# Mutating a minibinder against 2-hydroxymuconate tautomerase

The target is 2-hydroxymuconate tautomerase, a bacterial enzyme involved in breaking down aromatic compounds. Its site comprises one face of a helix, a strand and nearby loops.

Target sequence: MPIIEFHLMEGRTAEQKRLLLSAVTDTVVDVLGVRPEQVRILIHNVTPEHFSMAGITAAERMASTPSSGLSGPASLKAAEKGDPQ

The starting 93-residue minibinder: SSSEEEYRELMRIITGAGFFRIWLAQNGVPMTPESVEEARENMDFDDFVAFVADEFGYDPEDPDVRREVRLMLKAMRPIVMKRAARAEAAAAQ

Predicted structure:
Amino acid sequence: MPIIEFHLMEGRTAEQKRLLLSAVTDTVVDVLGVRPEQVRILIHNVTPEHFSMAGITAAERMASTPSSGLSGPASLKAAEKGDPQ
Amino acid sequence: SSSEEEYRELMRIITGAGFFRIWLAQNGVPMTPESVEEARENMDFDDFVAFVADEFGYDPEDPDVRREVRLMLKAMRPIVMKRAARAEAAAAQ
Repeated sequence: MPIIEFHLMEGRTAEQKRLLLSAVTDTVVDVLGVRPEQVRILIHNVTPEHFSMAGITAAERMASTPSSGLSGPASLKAAEKGDPQ
Repeated sequence: SSSEEEYRELMRIITGAGFFRIWLAQNGVPMTPESVEEARENMDFDDFVAFVADEFGYDPEDPDVRREVRLMLKAMRPIVMKRAARAEAAAAQ
């Protein structure tokens, strides 16, 4: 029986991961008719900087999602918000 | 090939059912056929797409991602409903 591997973005709680493992196990049992003991699952946590699509990291996509809330004319300046740094 | 399509469909069912069941748990929905079907019918699709896309680092506005999540919800329904019925029966024993 093969091992199922998930590569998931970091940030989920241990309980959320436990729920995923339980739900996927039950689904595999229902679909393939195997016993629960035959289902092996690994979760690999991936930081947003370590996953990319088309050469753009997940971190870069997350930063651009609010269209350009961070990107205004001062994108590299330390003082635009919070100011005194 | 047909084996690649079968594998894709299997992964669609597994992934869809897995994340939908997490979504149910997060919303306090018990695993009964009536409650699960009601939740499935009333769920906000855009919220579910965002939830799944965030887990995999996908763009929830990507039409291909949205189409895949819709296929997941369709493919997973029979197996999730079957599991809900079994869970309800087991709890009654």

All structures and outcomes here come from computation, with no experiment behind them. Each mutant changes one binder residue in the current lead, the best design so far, and is compared with that lead.

## Isoleucine 79 to leucine

Ile79, in binder helix 4, rests against target Asp30 and Val31. What does its isomer leucine do?

Prediction: The mutant comes out behind. It has no reliable pose, so contacts cannot explain why.

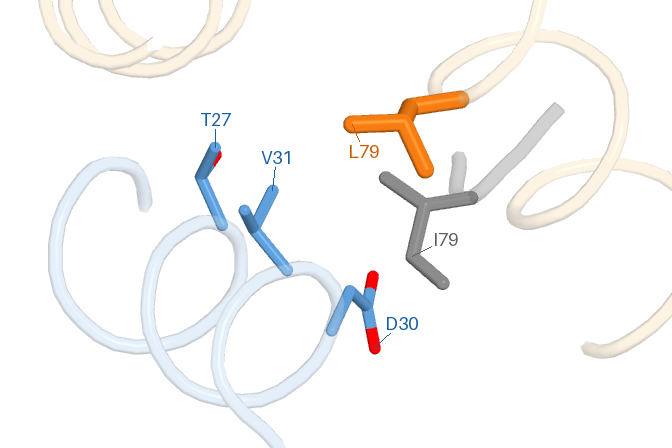
Isoleucine 79 (gray) to leucine (orange), with target Thr27, Asp30 and Val31 in blue. In every panel, a dashed line is a polar contact in that particular model; the text follows the consensus of the predictions, so the two can differ.

## Glutamate 55 to asparagine

Glu55, in binder helix 3, forms a salt bridge with target Arg12 and a backbone hydrogen bond with target Met9. How does shorter, neutral asparagine fare?

Prediction: Computed binding goes up, and this becomes the current lead. The salt bridge goes, the backbone bond stays, and binder Asp54 gains a backbone hydrogen bond to target Arg12. The binder shifts, perhaps settling better against this loop.

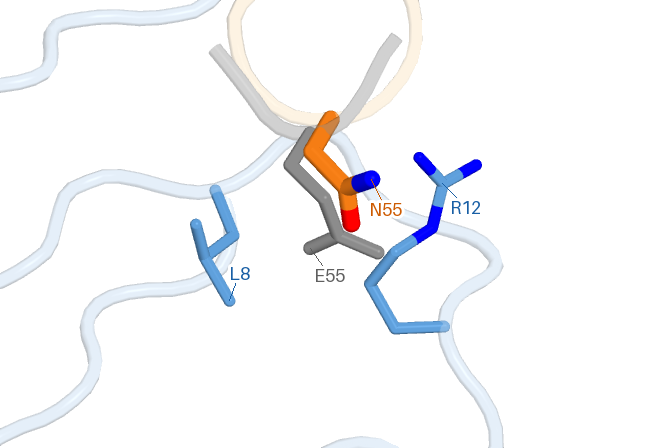
Glutamate 55 to asparagine, with target Leu8 and Arg12.

## Isoleucine 22 to valine

Ile22, in binder helix 1, lies against target Leu19 and Leu20. What if it becomes valine, one carbon smaller?

Prediction: This mutant falls far behind. Its placement is too uncertain to reveal a cause.

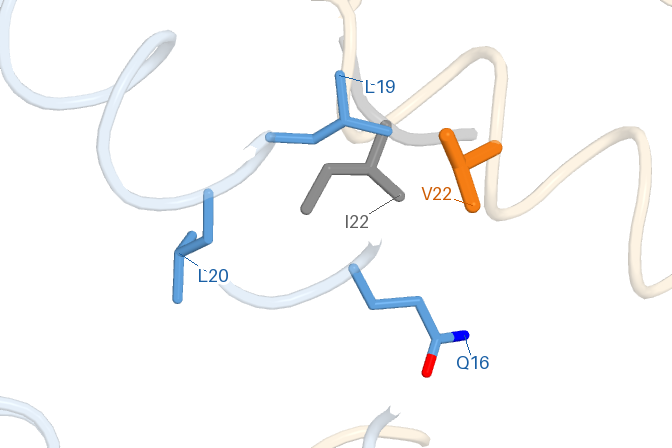
Isoleucine 22 to valine, overlaid on the earlier pose, with target Gln16, Leu19 and Leu20.

## Arginine 21 to alanine

Arg21, in binder helix 1, touches target Ala23 and pairs with target Asp26. What follows from trimming it to alanine?

Prediction: The mutant comes out ahead and is carried forward. Ala21 only grazes target Leu19 and Ala23. Binder Phe19 gains target Leu8, binder Lys82 meets target Asp30, and binder Ile22 trades its leucine partners for target Gln16, while binder Ala17 loses target Thr27. This repacking may outweigh the lost salt bridge.

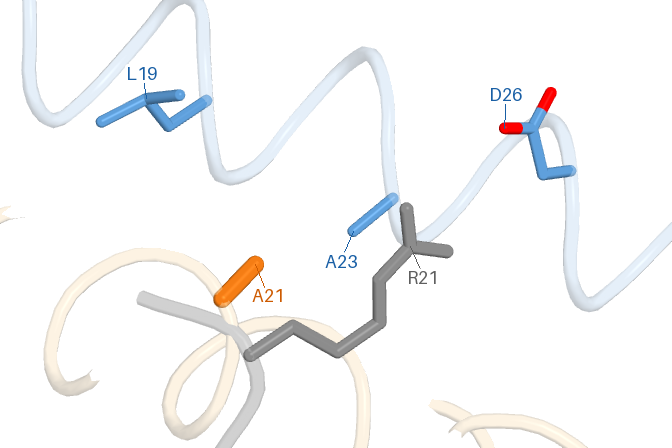
Arginine 21 to alanine, with target Leu19, Ala23 and Asp26.

## Phenylalanine 56 to tyrosine

Phe56, in binder helix 3, sits against Leu8 of the target strand. What difference does tyrosine's hydroxyl make?

Prediction: Computed binding goes down, although the ring keeps its contact and binder Ile22 regains target Leu20. The hydroxyl may shed water without earning a hydrogen bond to the target.

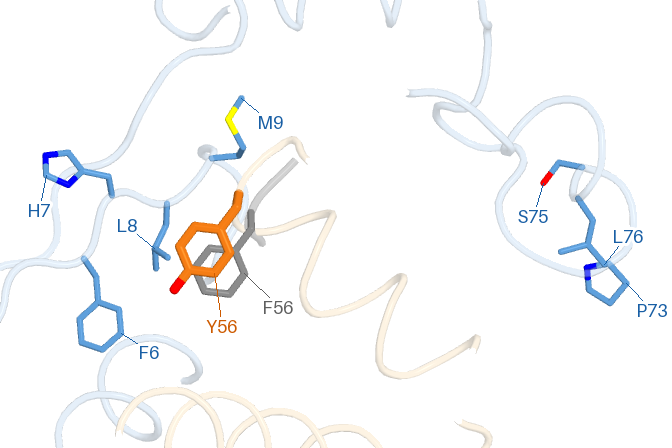
Phenylalanine 56 to tyrosine, with target Phe6, His7, Leu8 and Met9.

## Glycine 57 to tryptophan

Gly57, in a binder loop, brushes target Met9, Phe51, Met53 and Leu70. How does bulky tryptophan compare?

Prediction: It comes out behind. Trp57 presses against target Met9, Phe51 and Ala58, but binder Phe19 loses target Leu8. The loop may also depend on glycine's backbone freedom.

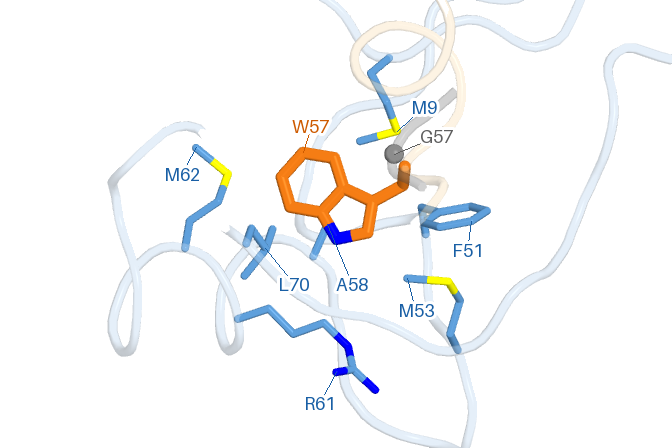
Glycine 57 to tryptophan, with target Met9, Phe51, Met53 and Ala58.

## Threonine 15 to aspartate

Thr15, in binder helix 1, makes no lasting contact with the target. What happens with negatively charged aspartate here?

Prediction: Computed binding drops. The binder moves, and Asp15 skims target Phe6. A charge beside that nonpolar ring may be unfavorable, though so faint a contact explains little.

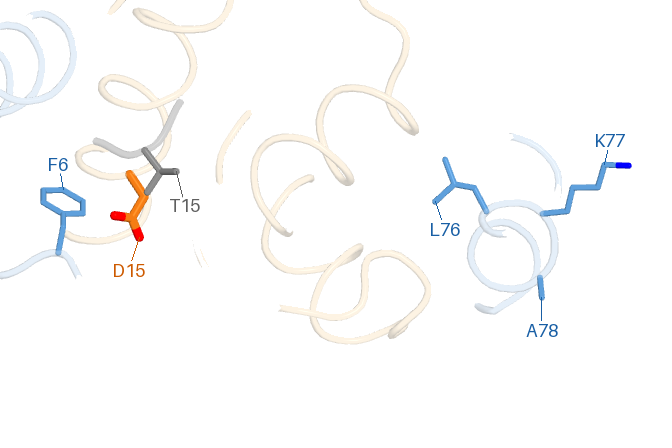
Threonine 15 to aspartate, with target Phe6, Leu76 and Lys77.

## Arginine 83 to tyrosine

Arg83, in binder helix 4, leans on target Ala23 and forms a salt bridge with target Asp26. What does tyrosine do in its place?

Prediction: Computed binding goes down sharply. Tyr83 hydrogen-bonds to the target at Thr27, Asp30 and the Asp26 backbone, while binder Lys82 loses target Asp30. These neutral bonds apparently cannot replace a positive charge beside two acids.

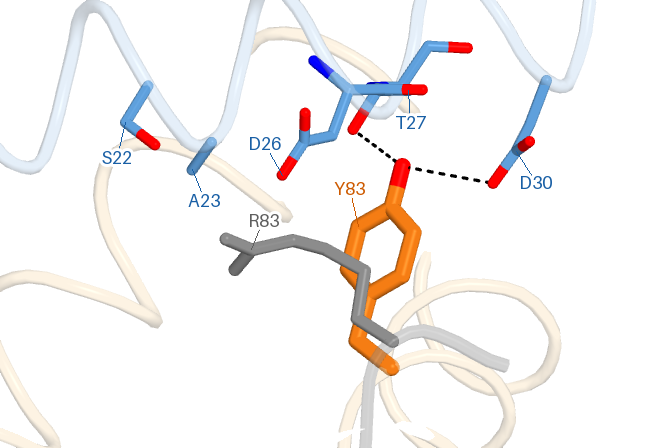
Arginine 83 to tyrosine, with target Ala23, Asp26, Thr27 and Asp30.

## Isoleucine 22 to valine, beside Ala21

In the current lead, binder Ile22 contacts target Gln16. How does valine fare in this setting?

Prediction: The mutant moves ahead and becomes the current lead. Val22 nestles against target Gln16, Leu19 and Leu20. Binder Ala17, Asp54 and Phe56 gain contacts with target Thr27, Arg12 and Phe6, respectively, though binder Phe19 loses target Leu8. Only Ala21 distinguishes this from the earlier valine mutant, so the preferred size at 22 appears to depend on its neighbor.

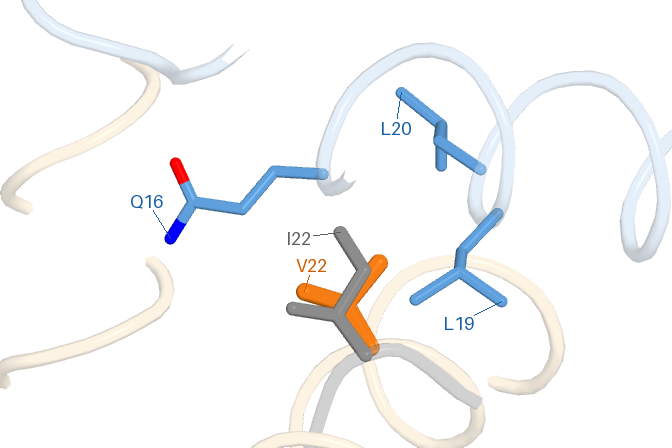
Isoleucine 22 to valine, with target Gln16, Leu19 and Leu20.

## Arginine 83 to valine

Binder Arg83 still touches target Ala23 and pairs with target Asp26. What about small, nonpolar valine?

Prediction: Valine comes out behind. It scarcely reaches target Asp26, Thr27 and Asp30. In a shifted pose, binder Ala25 and Ile79 add packing, but binder Asn55 stops resting on target Arg12. As with tyrosine, the missing salt bridge is a likely cost.

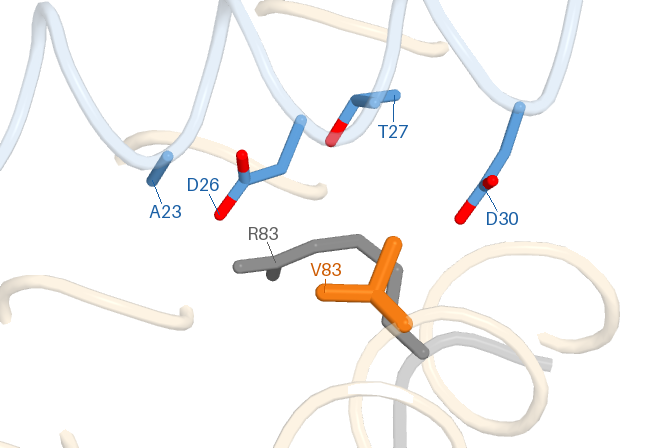
Arginine 83 to valine, with target Ala23, Asp26, Thr27 and Asp30.

## Asparagine 55 to glutamate

Binder Asn55 now lies against target Arg12 and hydrogen-bonds to both it and the target Met9 backbone. What does restoring glutamate do?

Prediction: The mutant lands far behind. The salt bridge to Arg12 returns and the backbone bond persists, but the pose changes. Both comparisons suggest that asparagine's fit matters more here than charge pairing.

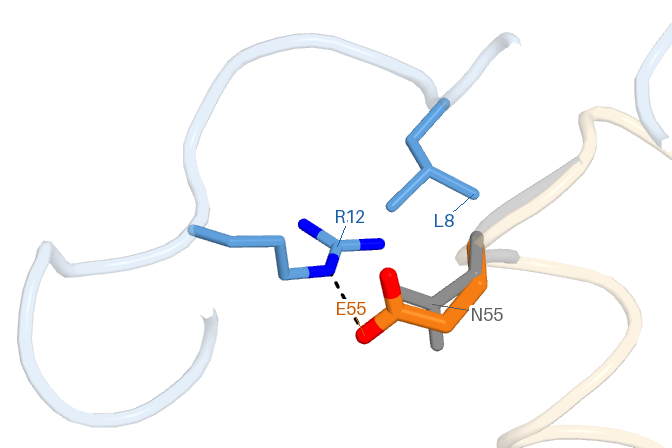
Asparagine 55 to glutamate, with the old binder overlaid on the new pose, beside target Leu8 and Arg12.

## Alanine 17 to histidine

Ala17, in binder helix 1, sits against target Thr27. What is the effect of histidine's larger, polar ring?

Prediction: Computed binding falls steeply. His17 hydrogen-bonds to target Thr27 and the target Ala23 backbone, but the binder moves, and its Asp54, Phe56 and Ile79 lose contacts. The ring probably wedges into a space suited to a methyl group.

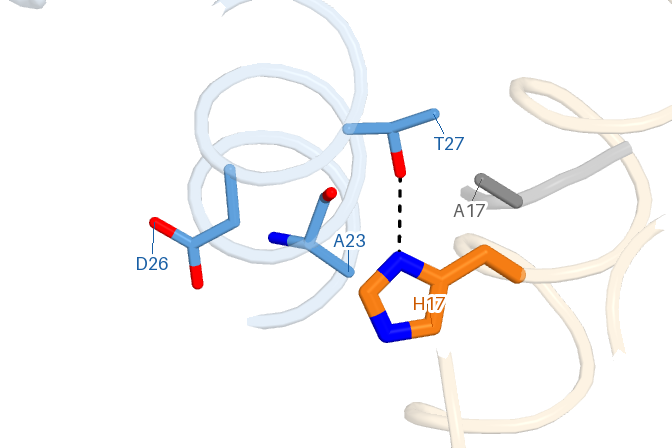
Alanine 17 to histidine, with target Ala23, Asp26 and Thr27.

## Lysine 82 to arginine

Lys82, in binder helix 4, rests on target Asp30. How does arginine, also positive, compare?

Prediction: The two come out about level, and lysine stays. Arg82 forms a salt bridge with target Asp30, which binder Ile79 now touches too. With positive residues already near that acid, the new pairing may add little.

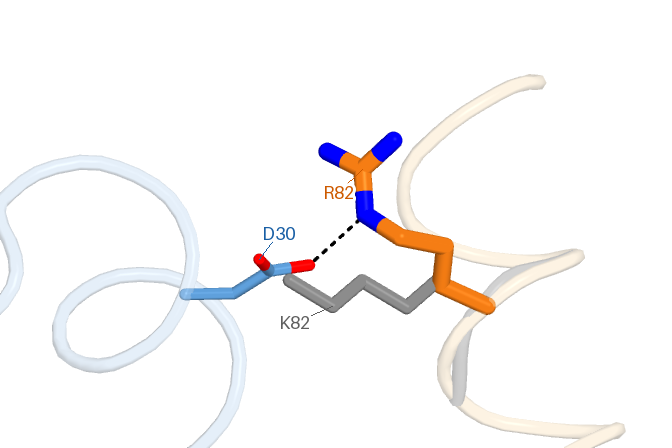
Lysine 82 to arginine, with the old binder overlaid on the new pose, beside target Asp30.

## Arginine 70 to lysine

Arg70, in binder helix 4, has no consistent partner on the target. What does lysine change?

Prediction: Computed binding holds roughly steady, and the current lead stands. Lys70 also lacks a partner and keeps the charge, which probably explains the tie.

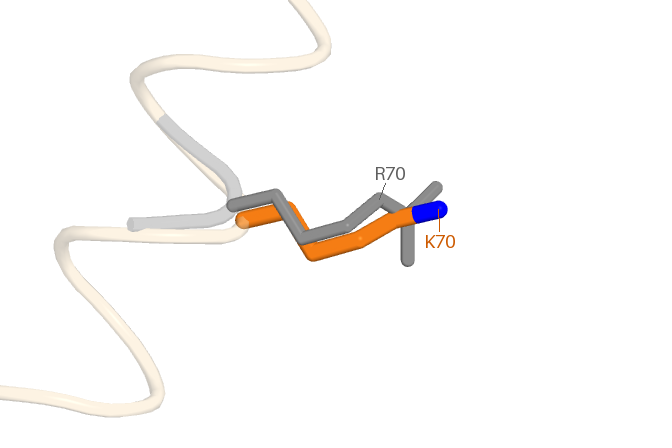
Arginine 70 to lysine, with no target residue near enough to draw.

## Alanine 21 to phenylalanine

Binder Ala21 lightly touches target Ala23. What happens when phenylalanine puts a ring there?

Prediction: The mutant comes out behind. Phe21 settles on Ala23, but the binder shifts. Despite gains elsewhere, its Val22, Ile79 and Lys82 lose target Gln16, Thr27 and Asp30, respectively. As with arginine, bulk here seems to disturb the surrounding fit.

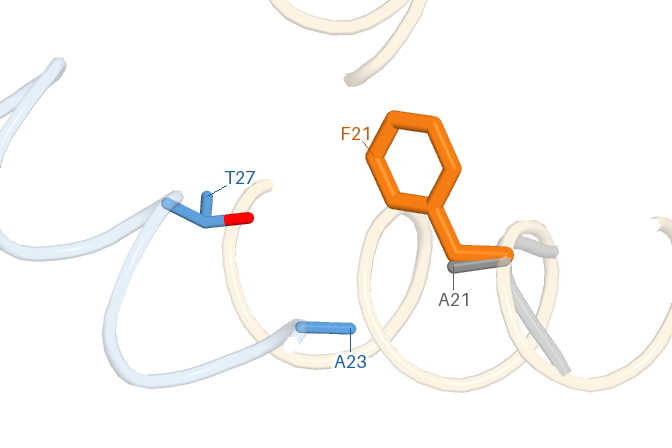
Alanine 21 to phenylalanine, with the old binder overlaid on the new pose, beside target Ala23 and Thr27.

## Tyrosine 58 to phenylalanine

Tyr58, in a binder loop, lies against target Phe51 and Met53. What does removing its hydroxyl do?

Prediction: Computed binding is essentially unchanged, so tyrosine remains. The pose shifts and Phe58 only brushes those residues, suggesting that close packing here is dispensable.

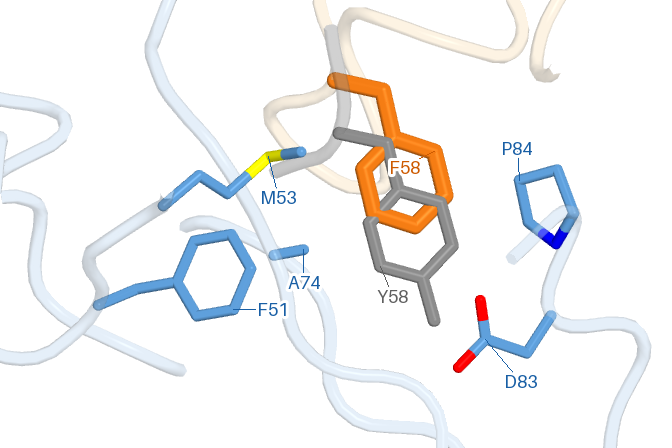
Tyrosine 58 to phenylalanine, with target Phe51 and Met53.

## The overall lead and what the target wants

The best design carries three mutations: glutamate 55 to asparagine, arginine 21 to alanine and isoleucine 22 to valine. It comes out far ahead of the start in the prediction, with a confidently modelled interface.

Its sequence: SSSEEEYRELMRIITGAGFFAVWLAQNGVPMTPESVEEARENMDFDDFVAFVADNFGYDPEDPDVRREVRLMLKAMRPIVMKRAARAEAAAAQ

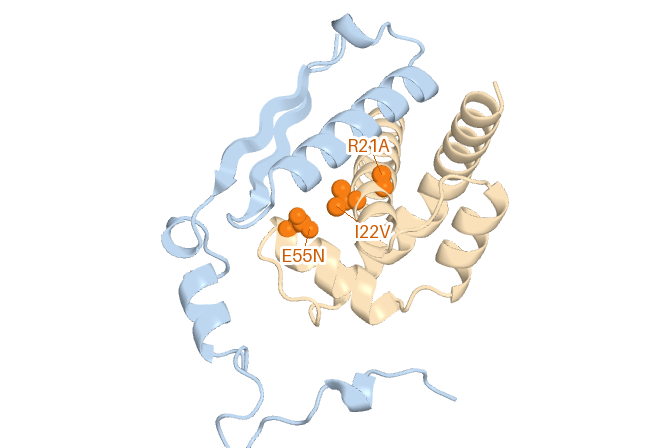
The final complex, with the target pale blue, the binder pale orange and the mutated side chains as orange spheres.

The predictions favor a nonpolar face against the target helix. Binder Leu10 covers target Val31 and Leu32, binder Ile14 meets target Val24 and Val28, and binder Phe19 spans target Phe6 and Leu20, though these three positions go unvaried. Alongside them, the binder does best with small alanines at 17 and 21, valine at 22 once Ala21 is present, and isoleucine over leucine at 79.

At the target's strand and adjoining loop, the favored binder places Asn55 to hydrogen-bond with target Met9 and Arg12, Asp54 to pair with that arginine, and Phe56 to cover target Phe6 and Leu8. Target Asp26 and Asp30 are met by positive charge from binder Arg83 and Arg86.

The predictions argue against bulk at binder positions 17, 21 and 57, acids at 15 and 55, a hydroxyl on the ring at 56, and giving up Arg83. They favor side chains that fit the whole interface, since an added hydrogen bond or salt bridge alone does not ensure higher computed binding.